The chemical problem at this site on the DUF317 domain-containing protein was how to cover a mixed surface: beta strands and adjoining loops where bulky tryptophans sat among small, polar serines and threonines. Burying rings is generally favorable, but buried polar groups need hydrogen bonds to replace those they made with water.

Target sequence: MSWASWTTSGVFAGTGGVRTEEAGILSGDLTVHTTWSDGQASVAVQYSGSSDWFTLAGSPVPCPSEEESRAFHQSVVEAVRAGAGATVPPDGTAPAAPPTPAS

Starting nanobody (VHH): QVQLQESGGGLVMTGGSLRLSCAVSGRGFSDYFIAWFRQAPGKEREFVSGMFWYLGITYSADSVKDRFTISRDKTKNTVYLQMNSLKPEDTAVYYCAAVKISDIEYGNPNNALAYWGQGTQVTVSS

Predicted complex (target, then binder):
Amino acid sequence: MSWASWTTSGVFAGTGGVRTEEAGILSGDLTVHTTWSDGQASVAVQYSGSSDWFTLAGSPVPCPSEEESRAFHQSVVEAVRAGAGATVPPDGTAPAAPPTPAS
Amino acid sequence: QVQLQESGGGLVMTGGSLRLSCAVSGRGFSDYFIAWFRQAPGKEREFVSGMFWYLGITYSADSVKDRFTISRDKTKNTVYLQMNSLKPEDTAVYYCAAVKISDIEYGNPNNALAYWGQGTQVTVSS
Repeated sequence: MSWASWTTSGVFAGTGGVRTEEAGILSGDLTVHTTWSDGQASVAVQYSGSSDWFTLAGSPVPCPSEEESRAFHQSVVEAVRAGAGATVPPDGTAPAAPPTPAS
Repeated sequence: QVQLQESGGGLVMTGGSLRLSCAVSGRGFSDYFIAWFRQAPGKEREFVSGMFWYLGITYSADSVKDRFTISRDKTKNTVYLQMNSLKPEDTAVYYCAAVKISDIEYGNPNNALAYWGQGTQVTVSS
């Protein structure tokens, strides 16, 4: 399959919320939507039951396979639950921020 | 809930172009994956192209990705399928369909599509 989609509703953002490109920090009951295609994963969130979607900061990220996109989606859900101004994690490891500018 | 109305089908010569439209109405349609499917006589219905409304990222079957483009116009609440370089094998009834994003458990829309238009016939002659 050349693309995939993962959705988890009822994800309550931890203290400090999550950082979005369009609306700053969101907190509360969120729905997380991850799409994968062409070696990339994109992540958006909405307040559950609303119509507006907001891009989770750091999205899109490289993601080489559909199976890795499933695992990546779960890591995003966990990051949202942790809160603290979360952004898209790198593929199951440290927060997305760091390596390129530090070298 | 959403309602879907297709238009723009017809007869066209091989090598020609046609644009199909799917008018989308109802509330919450930004929560939907919207797609075109087609069914030729005696064949299974097949995915052609689709998009998540809010995101604008598009997906197309390999057989059409170089010739067909899905797009949307937010001001008209309409999804389009631009079909170029048409071939006789593109002859089919084309359907617009939609599914709510929360109902797509695994990335195959065929198993979860809840809303369907009436279909519009495309006939490509030689």

All structures and outcomes here were model predictions, with none checked by experiment. Numbering is sequential along each chain rather than by an antibody scheme, and residues belong to the binder unless marked as the target's.

At the start, Phe33, Phe47, Phe52, Tyr59 and Pro109 surrounded target Trp3, while Tyr54 and Ile101 lay against target His33 and Trp53. Each variant was built on, and compared with, the best design so far, called the parent sequence.

## Variant 1

Ser30Pro + Ser102Thr + Glu105Asn + Tyr106Phe sharply decreased predicted affinity. Ser30 in CDR1 had hydrogen-bonded to the backbone of target Ser51, and Tyr106 in CDR3 had rested on target Trp6. Both swaps removed a hydroxyl, but no reliable complex emerged to show whether that mattered.

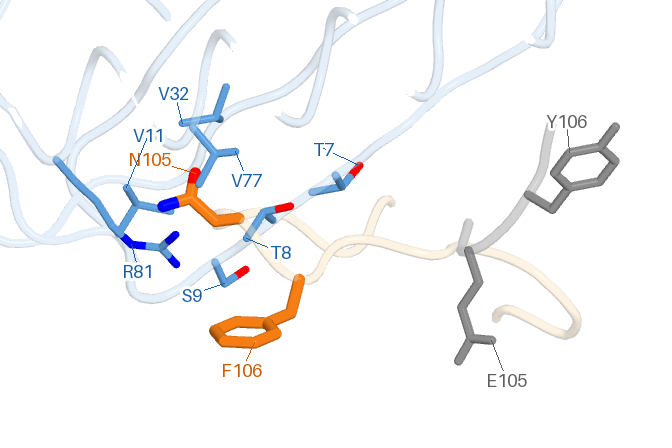
Glu105Asn + Tyr106Phe overlaid on the parent pose near target Thr7, Thr8 and Ser9, with old side chains gray, new ones orange and target residues blue. Throughout, dashed lines are the polar contacts of just the one model drawn; the discussion ignores those that don't recur across predictions.

## Variant 2

With Tyr59Trp + Pro109Arg, predicted affinity was much lower. Tyr59 in CDR2 and Pro109 in CDR3 had both touched target Trp3. The variant could not be placed confidently, perhaps because a larger ring and a charge suited that enclosure poorly.

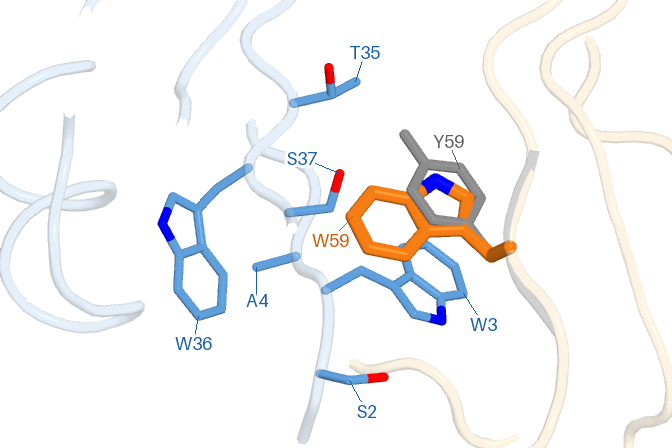
Tyr59Trp overlaid on the parent pose near target Trp3, Thr35 and Ser37.

## Variant 3

Ser30Gly + Ile57Lys greatly increased predicted affinity. Position 30 traded its bond to target Ser51 for a backbone hydrogen bond to target Trp53. In CDR2, where Ile57 had lacked a steady partner, the lysine hydrogen-bonded to target Ser37. Asp31 also gained a bond to target Ser51, and Tyr106 paired backbones with target Ser5.

Glycine's flexibility may have let CDR1 settle, and lysine offered a long-reaching donor, though neither swap was tested alone. This became the parent sequence.

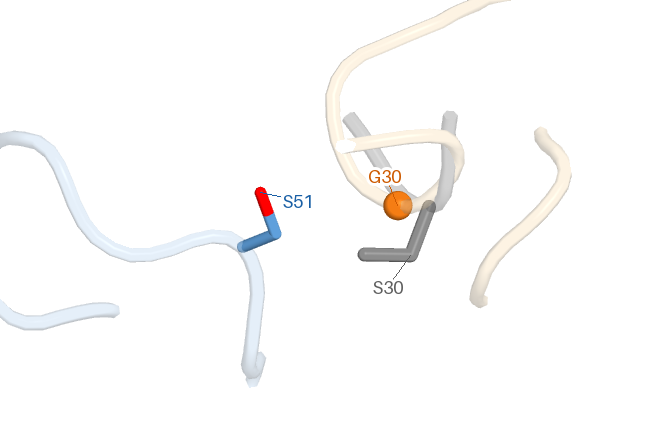
Ser30Gly beside target Ser51.

## Variant 4

Tyr59Leu + Ser102Tyr + Ile104Val + Tyr106Arg gave far lower predicted affinity. The swaps removed rings that had met target Trp3 (Tyr59) and target Trp6 (Tyr106). Lost aromatic packing was a plausible cause, but the new binding geometry was uncertain.

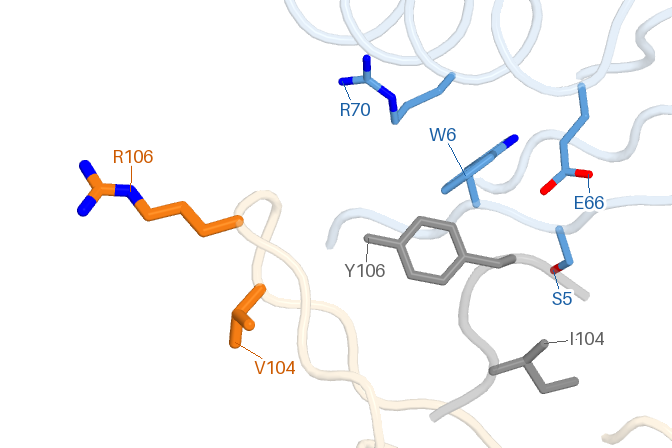
Tyr106Arg + Ile104Val overlaid on the parent pose near target Ser5, Trp6, Glu66 and Arg70.

## Variant 5

After Val99Ala + Glu105Tyr, predicted affinity decreased steeply. Position 99 made no steady contact either way, and Tyr105 only grazed target Ser5 and Trp6. The bonds from Asp31 to target Ser51 and from Tyr106 to target Ser5 disappeared, suggesting an indirect effect on loop shape.

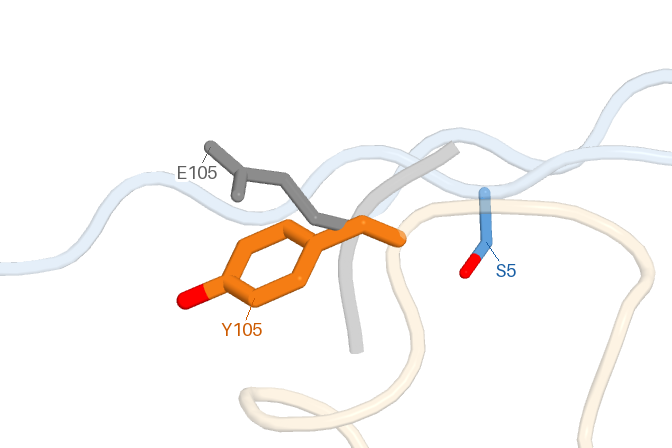
Glu105Tyr beside target Ser5.

## Variant 6

Glu105Tyr + Leu113Tyr left predicted affinity much lower. Glu105 had only brushed target Ser5, and Leu113, also in CDR3, had no lasting contact. No dependable pose resulted, and the contacts did not explain why.

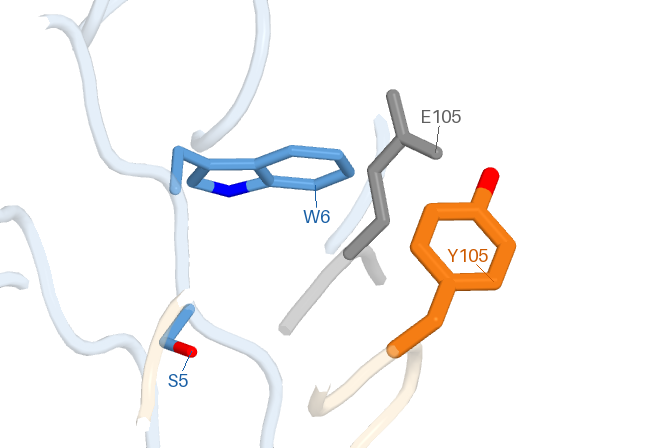
Glu105Tyr with target Ser5 and Trp6.

## Variant 7

For Leu55Tyr + Ser102Asp + Ile104Val + Tyr106Ala, the decrease in predicted affinity was large. Of these positions, only Tyr106 had been substantially engaged. Alanine could in principle keep its backbone bond to target Ser5 but hardly its packing against target Trp6, although the model was too uncertain to confirm this.

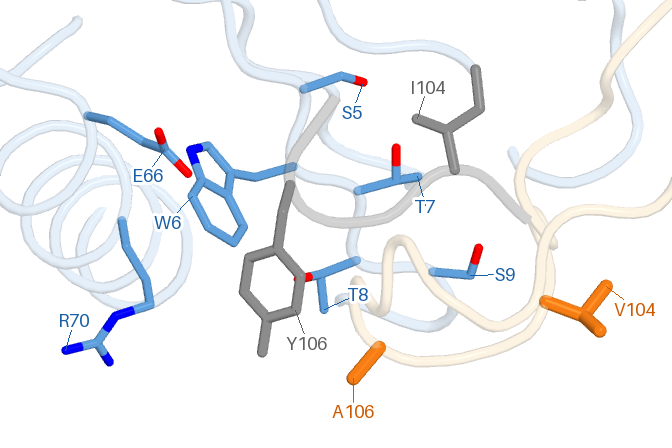
Tyr106Ala + Ile104Val overlaid on the parent pose near target Ser5, Trp6 and Thr7.

## Variant 8

Gly28Ile + Gly30Lys + Lys57Ser + Ile101Val strongly decreased predicted affinity. Lys30 formed a salt bridge with target Asp52, and the backbones of Ile104 and Glu105 gained bonds to target Thr7. However, Ser57 no longer reached target Ser37, Val101 let go of target Thr7, and the hydrogen bonds made by Gly30, Asp31 and Tyr106 vanished. The gains apparently could not pay for that network.

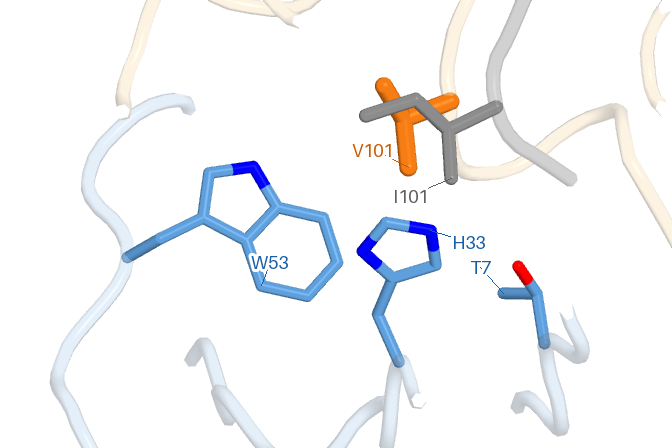
Ile101Val among target Thr7, His33 and Trp53.

## Variant 9

With Glu105Tyr + Ala114Ser, predicted affinity was far lower. Neither CDR3 position had made a firm contact, so the interface offered no explanation, and the variant found no convincing placement.

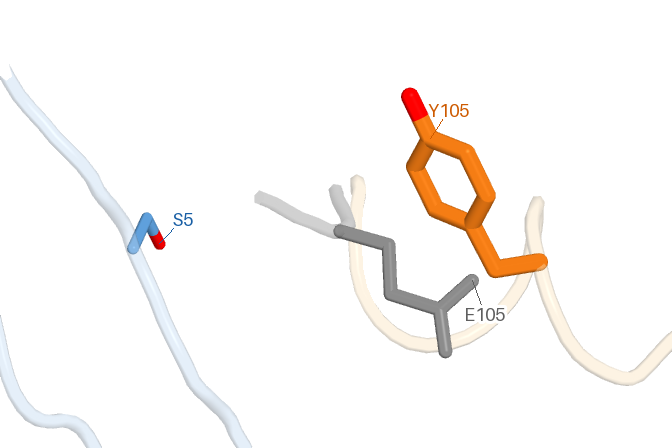
Glu105Tyr overlaid on the parent pose near target Ser5.

## Variant 10

Gly30Ile + Phe52Val brought a steep decrease in predicted affinity. Gly30 had bonded to target Trp53, and Phe52 in CDR2 had spanned target Trp3, His33 and Thr35. The complex was unresolved, but isoleucine may have restricted CDR1, or valine been too short to replace the ring.

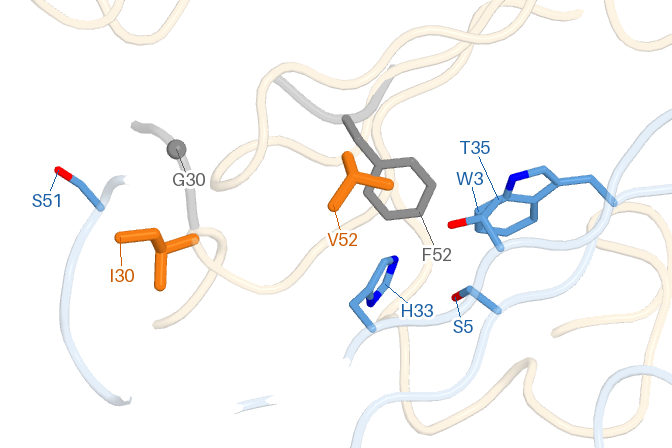
Phe52Val + Gly30Ile with target Trp3, His33, Thr35 and Ser51.

## Variant 11

Asp31Asn + Lys100Ser + Glu105Tyr + Ala112Ser made predicted affinity much lower. Only Asp31 had firm contacts, hydrogen-bonding to target Gln46 and Ser51. Asparagine can make such bonds too, so without a trustworthy pose the cause remained open.

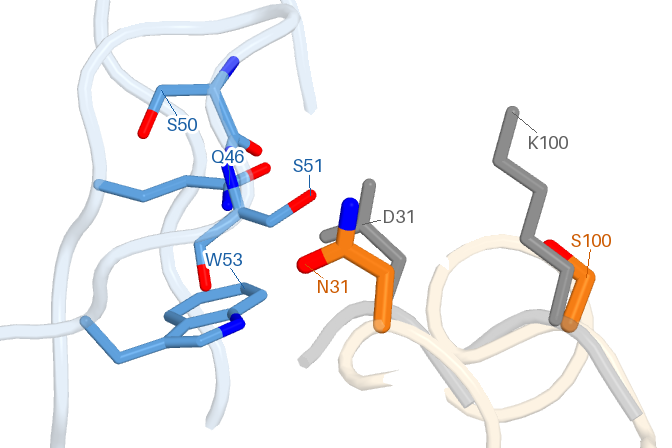
Asp31Asn + Lys100Ser overlaid on the parent pose near target Gln46, Ser50, Ser51 and Trp53.

## Variant 12

After Asp31Phe + Ser102His, predicted affinity decreased greatly. Ser102 had merely skimmed target Thr7, whereas phenylalanine could not replace Asp31's side-chain bonds to target Gln46 and Ser51. That was a likely cost, though no clear binding mode emerged.

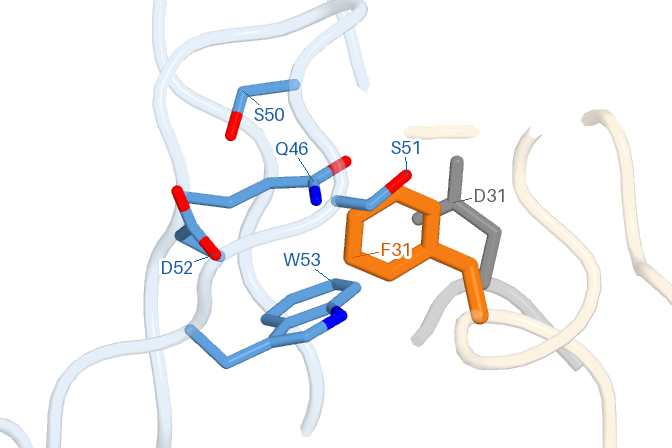
Asp31Phe overlaid on the parent pose near target Gln46, Ser51 and Trp53.

## Variant 13

Tyr54Met + Leu55Ile + Tyr59Asp + Gly107Pro had far lower predicted affinity. Tyr54 in CDR2 had hydrogen-bonded to target His33 while nestling against target Ala44 and Trp53, and Tyr59 had flanked target Trp3. Removing both rings probably hurt, but the variant could not be positioned reliably.

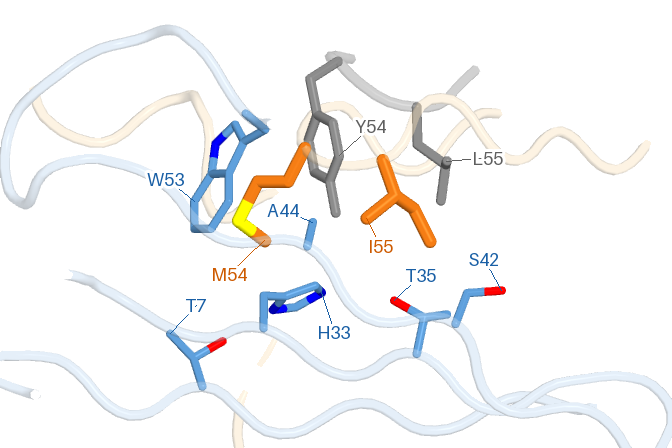
Tyr54Met + Leu55Ile with target His33, Thr35, Ala44 and Trp53.

## Variant 14

With Asp31Asn + Val99Ala + Glu105Tyr + Asn110Glu, predicted affinity was higher. Asn31 kept the bond to target Gln46 and replaced the one to target Ser51 with bonds to target Trp53 and the target Ser50 backbone, plausibly because an amide donates as well as accepts. Ile104 now paired backbones with target Thr7 and leaned on target Ser5, while Tyr106 released target Ser5 and Trp6. Ala99 and Glu110 had no steady contacts, and Tyr105 stayed peripheral.

Since this differed from variant 5 only by Asp31Asn + Asn110Glu, that pair made the difference, although Asn31 had not sufficed in variant 11. All four swaps entered the parent sequence.

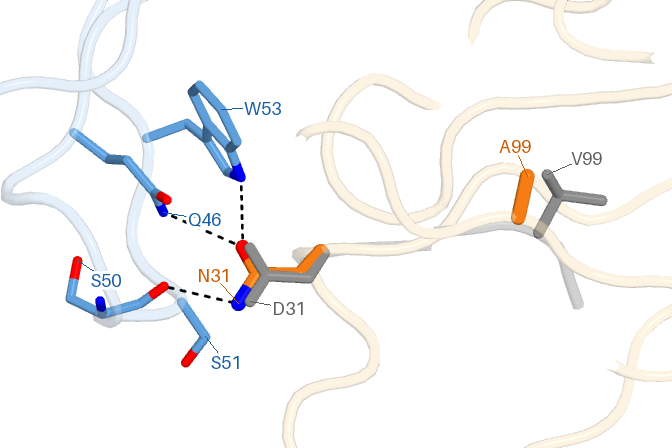
Asp31Asn + Val99Ala with target Gln46, Ser50, Ser51 and Trp53.

## Variant 15

Gly28Leu + Gly107Ser sharply decreased predicted affinity. In the new parent sequence, Gly107 had paired backbones with target Ser5, but Ser107 touched target Glu66 instead. The binder shifted, Ile104 lost part of its grip, and Leu28 found no steady partner. The strand pairing may have depended on glycine's small size.

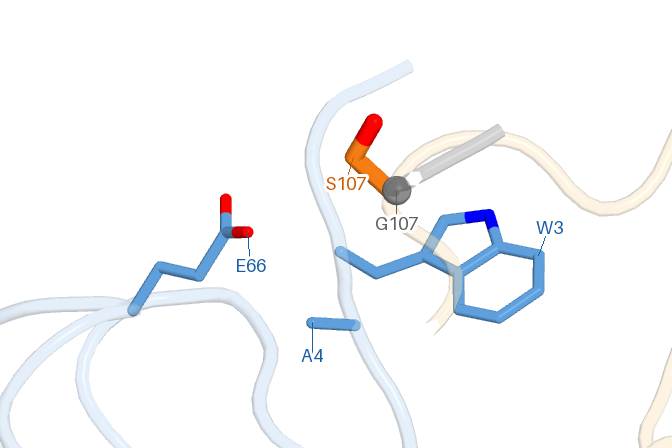
Gly107Ser near target Trp3, Ala4 and Glu66, with the parent overlaid on the variant's pose.

## Variant 16

For Asn31Tyr + Lys57Arg + Ser102Asp + Tyr105Trp, predicted affinity was much lower. Larger side chains may have disrupted Asn31's polar network and Lys57's bond to target Ser37, but there was no credible complex to inspect.

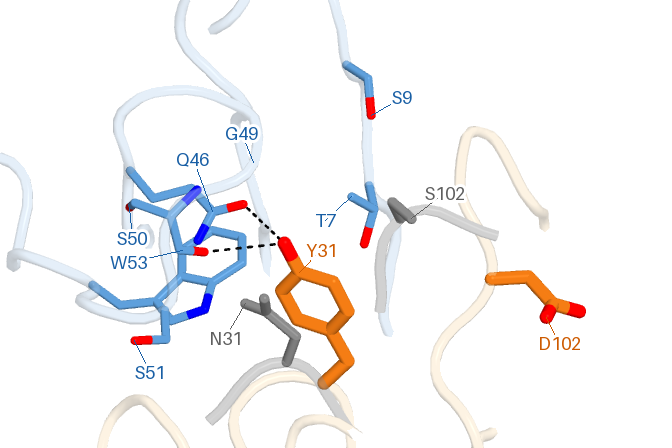
Asn31Tyr + Ser102Asp with target Thr7, Ser9, Gln46 and Trp53.

## Variant 17

Asn31Glu + Phe52Leu + Ser102Gln + Asn108Arg produced a large decrease in predicted affinity. Glutamate lacked the donor that Asn31 could offer the target Ser50 backbone, leucine removed a ring beside target Trp3, and Asn108 had touched target Met1. With the pose uncertain, any of these could have contributed.

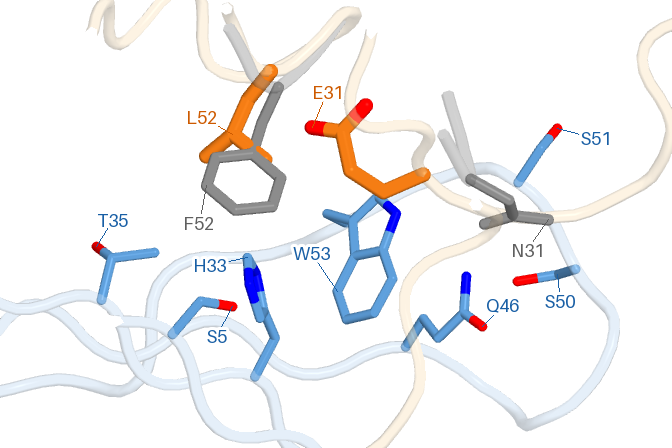
Asn31Glu + Phe52Leu overlaid on the parent pose near target His33, Thr35, Gln46 and Trp53.

## Variant 18

Phe29Leu + Leu55Asp increased predicted affinity. Position 29 in CDR1 stayed off the interface, and position 55 in CDR2 lost its faint touch on target Thr35. Lys57 gained a hydrogen bond to target Ser42, while Phe52 moved off target Ser5. Neither new residue made steady contact, so the benefit was probably indirect. Both swaps were kept.

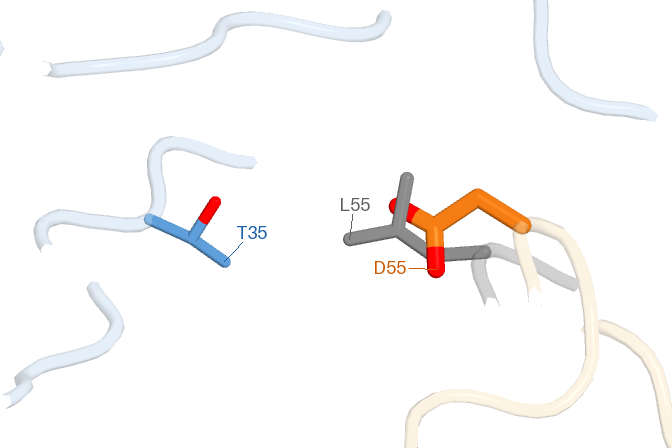
Leu55Asp beside target Thr35.

## What the predictions favored

Variant 18 was the best overall, with far higher predicted affinity than the start. It carried Phe29Leu + Ser30Gly + Asp31Asn + Leu55Asp + Ile57Lys + Val99Ala + Glu105Tyr + Asn110Glu.

Final sequence: QVQLQESGGGLVMTGGSLRLSCAVSGRGLGNYFIAWFRQAPGKEREFVSGMFWYDGKTYSADSVKDRFTISRDKTKNTVYLQMNSLKPEDTAVYYCAAAKISDIYYGNPENALAYWGQGTQVTVSS

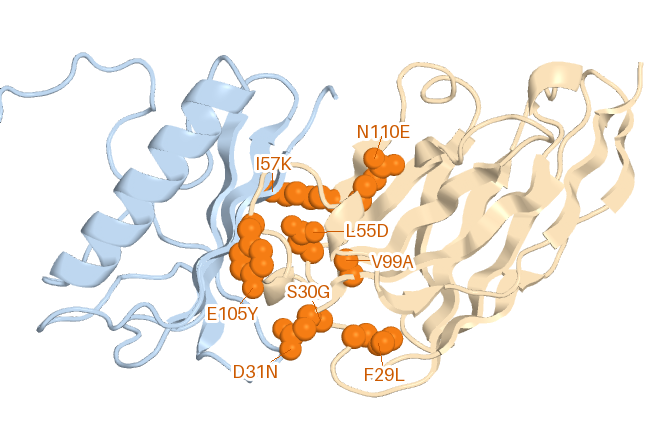
The whole final complex, with the target pale blue, the binder pale orange and side chains that differ from the start as orange spheres.

The predictions favored rings around target Trp3, supplied by Phe33, framework Phe47, Phe52, Tyr59 and Pro109, and both an aromatic Tyr54 and an aliphatic Ile101 against target His33 and Trp53. At the polar rim, they favored glycine at 30, a compact amide at 31 for target Gln46, Ser50 and Trp53, and a long donor at 57 for target Ser37 or Ser42. CDR3 held the target strand largely through its backbone, with Ile101 and Ile104 bonding to target Thr7 and Gly107 to target Ser5.

They disfavored variants that replaced the aromatics at 52, 54 or 59, put bulk at 30 or 31, or gave up Gly107, and a new salt bridge did not offset lost hydrogen bonds. Because swaps always came in groups, these preferences applied most securely to the combinations tried.